# Minibinder against WhiB from Nonomuraea: a design review

The target is the transcriptional regulator WhiB from Nonomuraea; the sequence shown may be only one domain of it. WhiB-family proteins typically hold an iron-sulfur cluster through conserved cysteines.

Target sequence: MPERITSDWTDRAACRDADPRLFFPADGEREGQRKWREVKAKRVCGPCQVQADCLEYALARNEREGVWGGLNPVQRAREADRRAALPPPPKPALVVEKTCTRCGVVQPVAAFTKDAKQRDGLNPWCRGCTIEASKRRRAAEQAVA

Starting binder, 66 residues: QPREEFEEMIRAAAAAQGYSEEEAEEFLRELKSASSPESLVFELGRKLKMNGVEIMILYSLWRKIQ

Structure prediction before any mutation:
């Protein structure tokens, strides 16, 4: 099967079946035409399930033209500026150790699995404790059966 | 590297539609020979059955090459 260049989000985009020219300025486009085209483009982007993914794509690639993720070029430039003015997220190198809340042992962050739902992005239990809890749950399930 | 990404995107889409490598290279040559080929990029994307977002990405890569 041929290799796909684009990510999975492109298949879920609300504009996948729209005329892509709607999202880019035409040669000689006047300001009124641009505003109207952008209104129509944003109406397509409004219900898009992957609007955030589309915006992240456009920002990461510094797209200077067109409507991406519901934002026109001016709006995207403002969003990029807002993000550049924020402090960077904490780097992993600044957090090198973490205490497992189950066993109390201070361990390197590598001893913890990733968990995006947590404030630090890490499971509160170390891998050893997580594995042991899984083994006990399996043993309990088998004893009941 | 926009040019490499653009060309790979065309080649992959052409292969998915059953075009030969030679035919894919011909599509690329036609784009290079056109003096202002914006509409040709959209038309080729449609011919190769790319969806609208894929064509937007293709076109944005084309603009970065120019």

The structures and binding effects described here are computed predictions, not measurements.

The site on the target mixes greasy and charged surface. Trp9, Pro20, Phe23, Phe24, Tyr57 and Trp68 offer nonpolar and aromatic faces. Around them sit the basic residues Arg4, Arg16, Arg21 and Arg61 and the acidic residues Asp11, Asp27, Glu63 and Glu65. The binder meets this surface mostly with helices 3 and 4 and the loop between them, while helix 1 reaches target Ile5 and Arg61. Each mutant below is compared with the template, meaning the best design up to that point.

## 1. Positions 8, 42, 51 and 60

This mutant combines glutamate 8 to lysine, phenylalanine 42 to tyrosine, asparagine 51 to glutamine and serine 60 to alanine. In the template, Glu8 has no steady contact. Phe42, on helix 3, lies against target Pro20 and Arg21. Asn51, in the loop, hydrogen-bonds to the backbone of Thr10 and rests on Arg16, and Ser60, on helix 4, hydrogen-bonds to Glu63 and touches Trp68.

The four-mutation variant shows poorer predicted binding, so the template stays. Tyr42 adds contact with Asp19, and Ala60 reaches Phe24 and Trp68, but Gln51 makes only slight contact. The more polar tyrosine on a partly greasy surface may be one cause, though the mutations cannot be separated here.

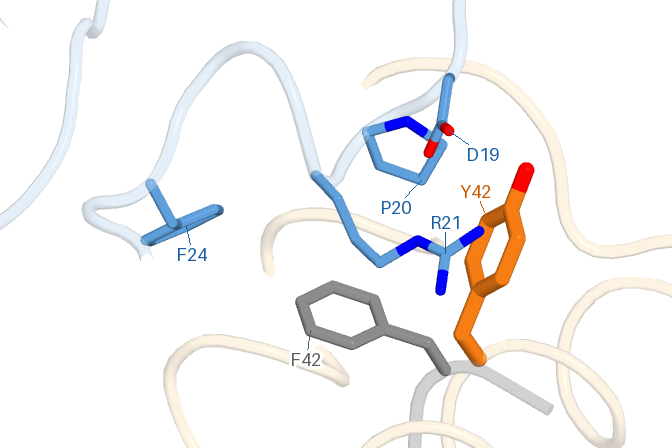
Phenylalanine 42 to tyrosine, old side chain gray and new one orange, beside target Asp19, Pro20, Arg21 and Phe24 in blue. The close-ups each come from a single predicted structure, whose polar contacts are dashed; a bond that most other predictions lack is treated as absent in the text.

## 2. Positions 38 and 53

The mutations are glutamate 38 to lysine, on helix 3, and valine 53 to isoleucine, at the start of helix 4. Glu38 sits near target Asp27, a like charge. Val53 packs against Trp9, Thr10, Ala13 and Cys15.

With both applied, binding to the target is presumably enhanced, and both enter the template. Lys38 now forms a salt bridge with Asp27 and a hydrogen bond to the backbone of Pro25, while Ile53 keeps all of valine's contacts. Replacing repulsion with attraction at position 38 probably helps, but isoleucine's share is unknown.

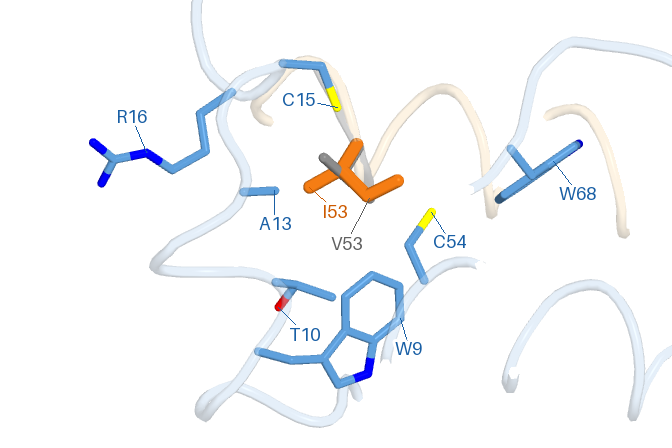
Valine 53 to isoleucine, near target Trp9, Thr10, Ala13, Cys15 and Trp68.

## 3. Positions 5, 8, 46 and 55

Here glutamate 5 becomes alanine, glutamate 8 methionine, arginine 46 glutamine and isoleucine 55 methionine. Glu5, on helix 1, has a salt bridge with target Arg61, and Ile55, on helix 4, packs on Pro20. Glu8 and Arg46 make no steady contact.

Under these four mutations, predicted affinity for the target holds steady, and the template is kept. Ala5 loses the salt bridge, Met8 gains nonpolar contact with Ile5, Gln46 grazes Arg21 and Met55 still covers Pro20. Loss and gain on helix 1 may offset each other.

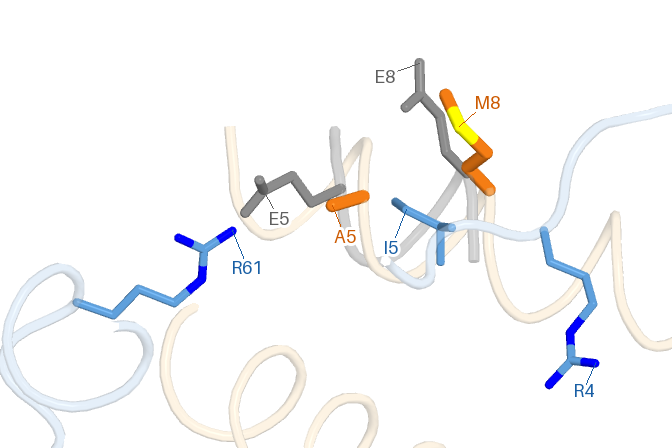
Glutamate 5 to alanine and glutamate 8 to methionine, near target Arg4, Ile5 and Arg61.

## 4. Positions 42 and 63

Phenylalanine 42 to glycine is paired with arginine 63 to asparagine. Phe42 packs on target Pro20, Arg21 and Phe24. Arg63, on helix 4, lies along Glu65 and forms a salt bridge with it.

According to the structural model, the pair decreases binding to the target, and the template is unchanged. Gly42 touches nothing steadily, and Asn63 keeps only a hydrogen bond to Glu65. Binder Lys38 picks up a salt bridge with Glu65, while Met56 loses Pro20 and Ile57 loses Trp9. The likely reason is the loss of an aromatic side chain, of a positive charge, or of both.

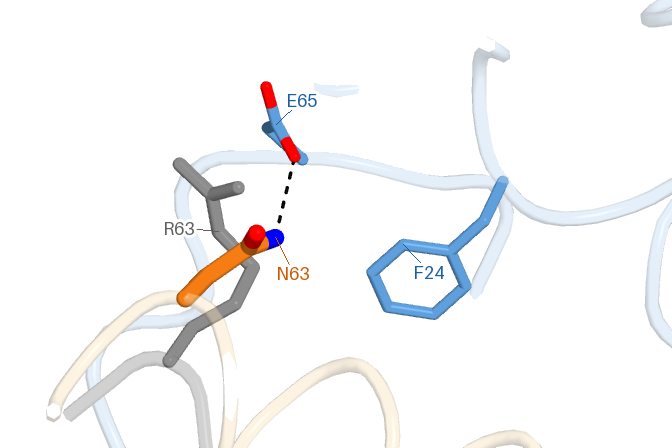
Arginine 63 to asparagine, near target Phe24 and Glu65.

## 5. Position 60

The single mutation is serine 60 to methionine, on helix 4. Ser60 hydrogen-bonds to target Glu63 and packs on Trp68.

Predicted outcome of serine 60 to methionine: it stabilizes the complex with the target, and Met60 joins the template. Methionine packs on Tyr57, Arg61, Glu63 and Trp68. Elsewhere, binder Glu8 now touches Ile5 and Glu54 forms a salt bridge with Arg4, while Lys64 loses its salt bridge with Glu63. The larger nonpolar side chain, covering more of the target, probably outweighs the lost polar contacts.

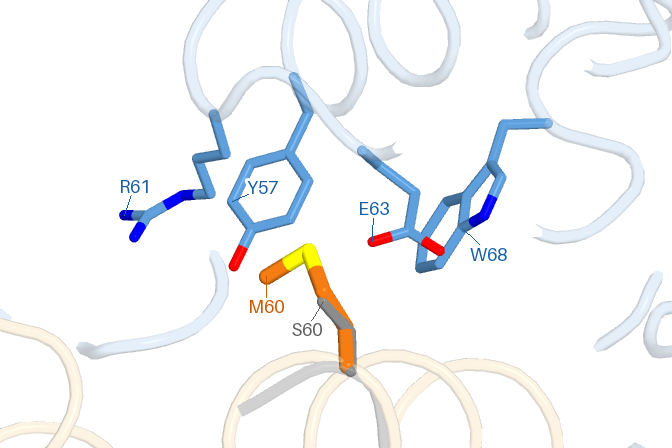
Serine 60 to methionine, near target Tyr57, Arg61, Glu63 and Trp68.

## 6. Position 39

Serine 39 to isoleucine is tested alone. Ser39, on helix 3, only grazes target Arg21.

The isoleucine variant shows poorer predicted binding, and serine stays in the template. Ile39 touches Arg21 just as lightly. Binder Lys64 gains packing on Arg61, and Tyr59 loses a hydrogen bond to Glu65. That lost bond may contribute, but the contacts at position 39 itself do not explain the drop.

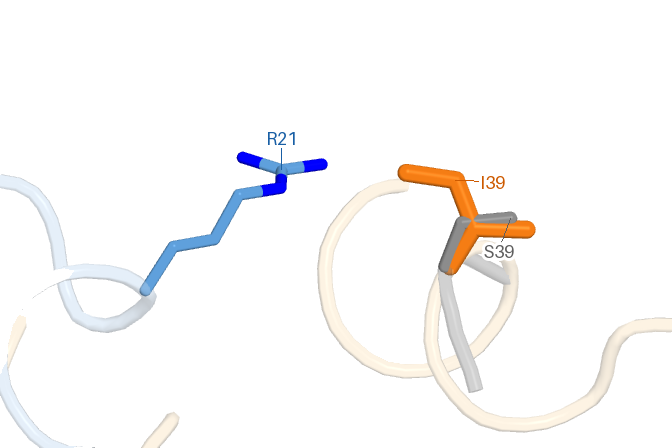
Serine 39 to isoleucine beside target Arg21, with the old binder laid onto the new pose.

## 7. Positions 56 and 63

Methionine 56 to leucine comes with arginine 63 to lysine, both on helix 4. Met56 packs on target Pro20, Phe23, Phe24 and Trp68. Arg63 has salt bridges with Glu63 and Glu65 and also lies against Glu65.

With both applied, binding is presumably reduced by a large margin, so neither is kept. Yet Leu56 touches the same four residues, and Lys63 retains both salt bridges. Binder Tyr59 loses its hydrogen bond to Glu65, and Glu54 comes close to Asp11, a like charge. These shifts look too small to account for so large a drop, and the contacts leave it unexplained.

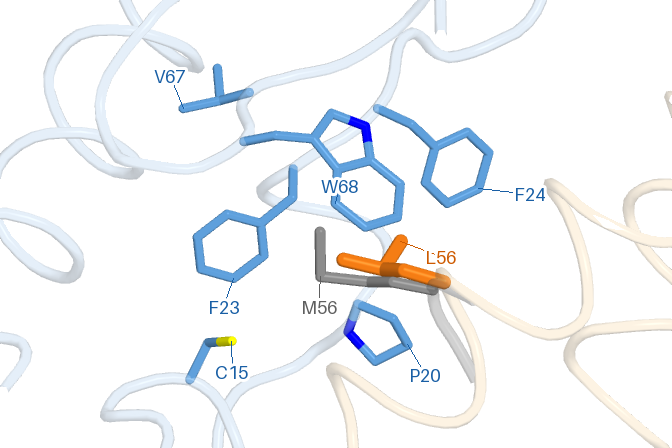
Methionine 56 to leucine, near target Cys15, Pro20, Phe23, Phe24, Val67 and Trp68.

## 8. Position 51

Asparagine 51 to proline changes the loop before helix 4. Asn51 packs on target Arg16 in the current template.

Under this mutation, predicted affinity holds steady, and the template keeps asparagine. Pro51 also packs on Arg16, while binder Glu54 loses its salt bridge with Arg4. The preserved contact with Arg16 is probably why little changes.

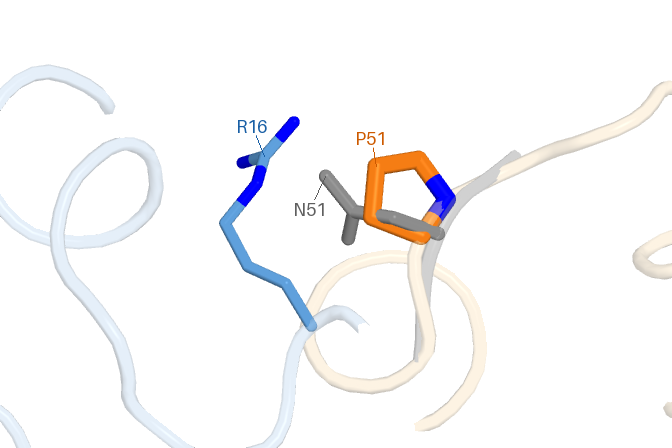
Asparagine 51 to proline, beside target Arg16.

## 9. Positions 12, 46, 51 and 63

Four mutations are combined: alanine 12 to glutamate, arginine 46 to aspartate, asparagine 51 to proline and arginine 63 to lysine. Ala12, on helix 1, has no steady contact. Arg46, on helix 3, sits near target Arg21, a like charge. Asn51 rests on Arg16, and Arg63 pairs with Glu63 and Glu65.

According to the structural model, the set increases binding to the target, and all four mutations enter the template. Asp46 forms a salt bridge with Arg21, Glu12 just reaches Ile5, Pro51 stays on Arg16 and Lys63 keeps both salt bridges. The charge reversal at position 46 is a plausible contributor, but nothing isolates it.

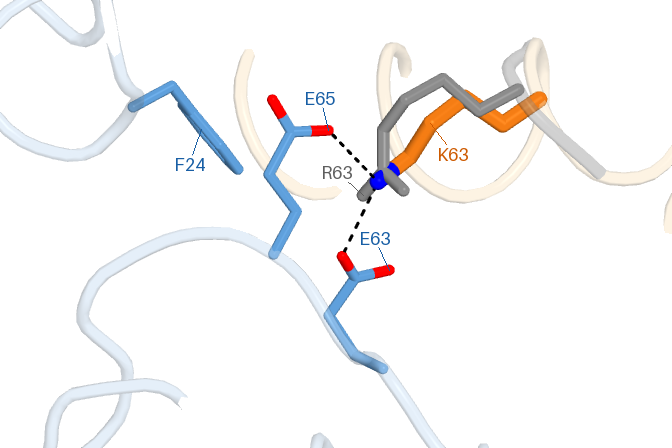
Arginine 63 to lysine, near target Phe24, Glu63 and Glu65.

## 10. Positions 42 and 43

Phenylalanine 42 to tyrosine is joined by glutamate 43 to aspartate, both on helix 3. Phe42 packs on target Pro20, Arg21 and Phe24, and Glu43 brushes Arg21.

Predicted outcome of the pair: it strongly destabilizes the complex with the target, and the template stands. Asp43 gains a salt bridge with Arg21, but Tyr42 no longer packs on Phe24, and binder Tyr59 loses packing on Glu65. Tyrosine's added polarity near a greasy surface may be responsible.

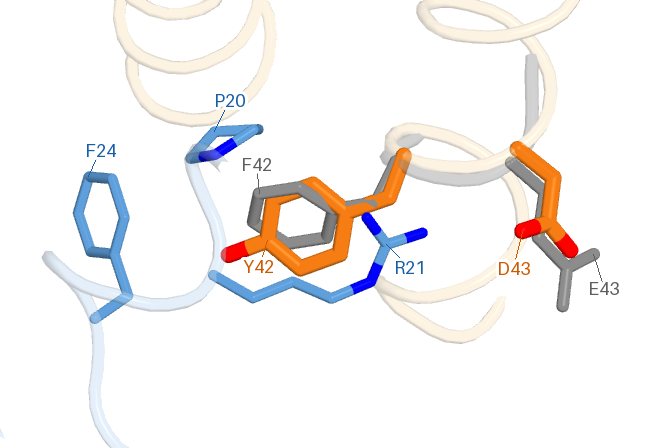
Phenylalanine 42 to tyrosine and glutamate 43 to aspartate, near target Pro20, Arg21 and Phe24.

## 11. Positions 51 and 56

The mutations are proline 51 to serine and methionine 56 to arginine. Pro51 packs on target Arg16, and Met56 packs on Pro20, Phe23, Phe24 and Trp68.

The double variant shows poorer predicted binding and is set aside. Ser51 holds its contact with Arg16. Arg56 keeps methionine's contacts, adds Cys15 and hydrogen-bonds to the backbone of Val67; binder Ile57 also reaches Thr6. Placing a charge among nonpolar side chains may cost more than these contacts return.

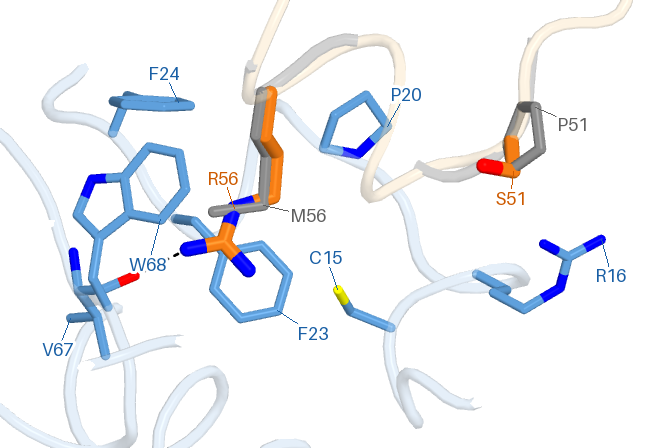
Proline 51 to serine and methionine 56 to arginine, near target Cys15, Arg16, Pro20, Phe23, Phe24, Val67 and Trp68.

## 12. Positions 42, 43, 57 and 63

Phenylalanine 42 to valine, glutamate 43 to asparagine, isoleucine 57 to valine and lysine 63 to leucine are made together. Phe42 packs on target Pro20, Arg21 and Phe24, Glu43 grazes Arg21, Ile57 packs on Trp9, Tyr57 and Trp68, and Lys63 pairs with Glu63 and Glu65.

With all four applied, binding is presumably much reduced, and the template remains. The model does not settle on a reliable placement, so there are no new contacts to interpret. Smaller nonpolar side chains and a lost positive charge may all contribute.

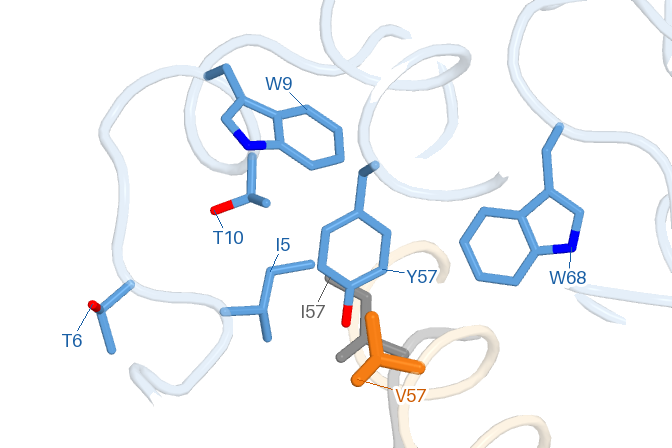
Isoleucine 57 to valine, near target Ile5, Thr6, Trp9, Thr10, Tyr57 and Trp68.

## 13. Position 54

Glutamate 54 to lysine reverses a charge on helix 4. Glu54 has salt bridges with target Arg4 and Arg16 but also lies near Asp11, a like charge.

Under this mutation, predicted affinity holds steady, and glutamate is retained. Lys54 forms a salt bridge with Asp8 and a hydrogen bond to Thr10, while binder Ile57 loses Trp9. Because acidic and basic target residues both lie within reach, either charge can probably find a partner.

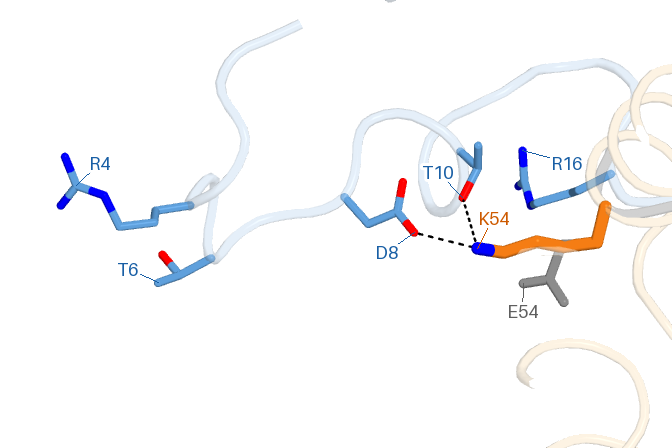
Glutamate 54 to lysine, near target Arg4, Thr6, Asp8, Thr10 and Arg16.

## 14. Position 63

Lysine 63 to methionine is tested alone. Lys63 has salt bridges with target Glu63 and Glu65.

According to the structural model, the mutation sharply decreases binding to the target, and lysine stays. Met63 only skims Glu65, and binder Tyr59 loses packing on that same residue. An uncharged side chain cannot replace the attraction to two glutamates, which is the likely reason.

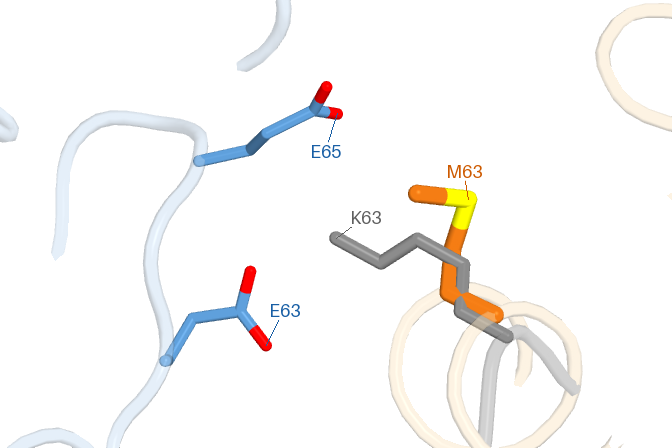
Lysine 63 to methionine, near target Glu63 and Glu65.

## 15. Position 42

Phenylalanine 42 to tyrosine now stands alone. Phe42 packs on target Pro20, Arg21 and Phe24.

Predicted outcome of this mutation: it strongly destabilizes the complex with the target, and phenylalanine is kept. Tyr42 retains Pro20 and Arg21 but loses Phe24, and binder Tyr59 again loses packing on Glu65. The added hydroxyl probably suits this greasy contact poorly.

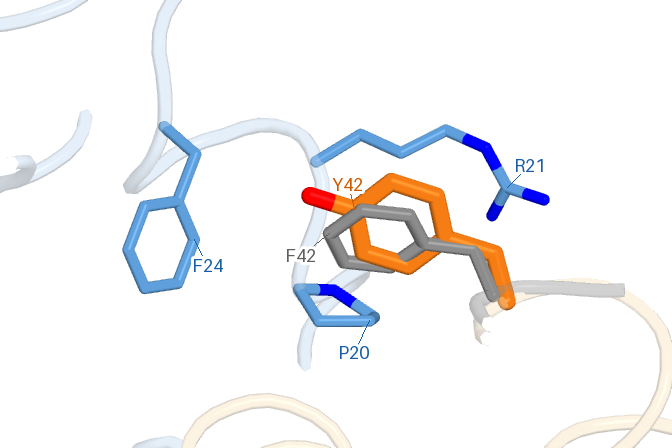
Phenylalanine 42 to tyrosine, near target Pro20, Arg21 and Phe24.

## 16. Position 12

Glutamate 12 to arginine reverses a charge on helix 1. Glu12 only grazes target Ile5.

The arginine variant shows unchanged predicted binding, and the template keeps glutamate. Arg12 lightly touches Glu3 and Arg4 instead. With so little contact before or after, the side chain probably matters little here.

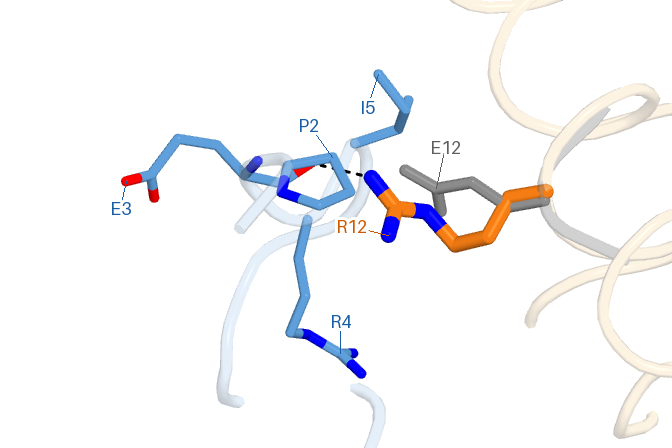
Glutamate 12 to arginine, near target Pro2, Glu3, Arg4 and Ile5.

## The final design

The best design is the mutant from section 9, predicted to bind far better than the starting binder. It carries Glu12, Lys38, Asp46, Pro51, Ile53, Met60 and Lys63.

Final binder: QPREEFEEMIREAAAAQGYSEEEAEEFLRELKSASSPKSLVFELGDKLKMPGIEIMILYMLWKKIQ

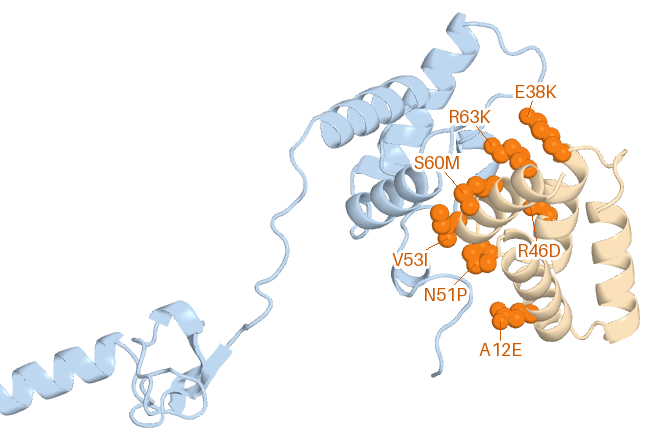
The whole final complex, target pale blue and binder pale orange, with side chains that differ from the start as orange spheres.

## What this target wants from a binder

The predictions favor a greasy core on helices 3 and 4, ringed by charges that match the target's. Position 42 wants phenylalanine against Pro20, Arg21 and Phe24: tyrosine alone is costly, and glycine and valine appear only in weaker combinations. Position 60 favors methionine, which spreads over Tyr57, Arg61, Glu63 and Trp68.

Position 56 seems best left as methionine among Pro20, Phe23, Phe24 and Trp68, although leucine and arginine were each tested alongside another mutation. Isoleucine serves at positions 53 and 57 near Trp9, with the same caution about combined mutations.

Position 63 needs a positive charge facing Glu63 and Glu65; methionine alone costs much of the predicted binding. Lysine at 38, facing Asp27, and aspartate at 46, facing Arg21, follow the same logic, though neither was isolated. Positions 12 and 54 tolerate charge reversal, and position 51 accepts asparagine or proline, so they offer freedom for other design needs.

The predictions advise against polar groups at position 42, uncharged side chains at position 63, and isoleucine at position 39. Contacts alone are an incomplete guide: the leucine 56 and isoleucine 39 mutants keep their local contacts and are still predicted to bind less well.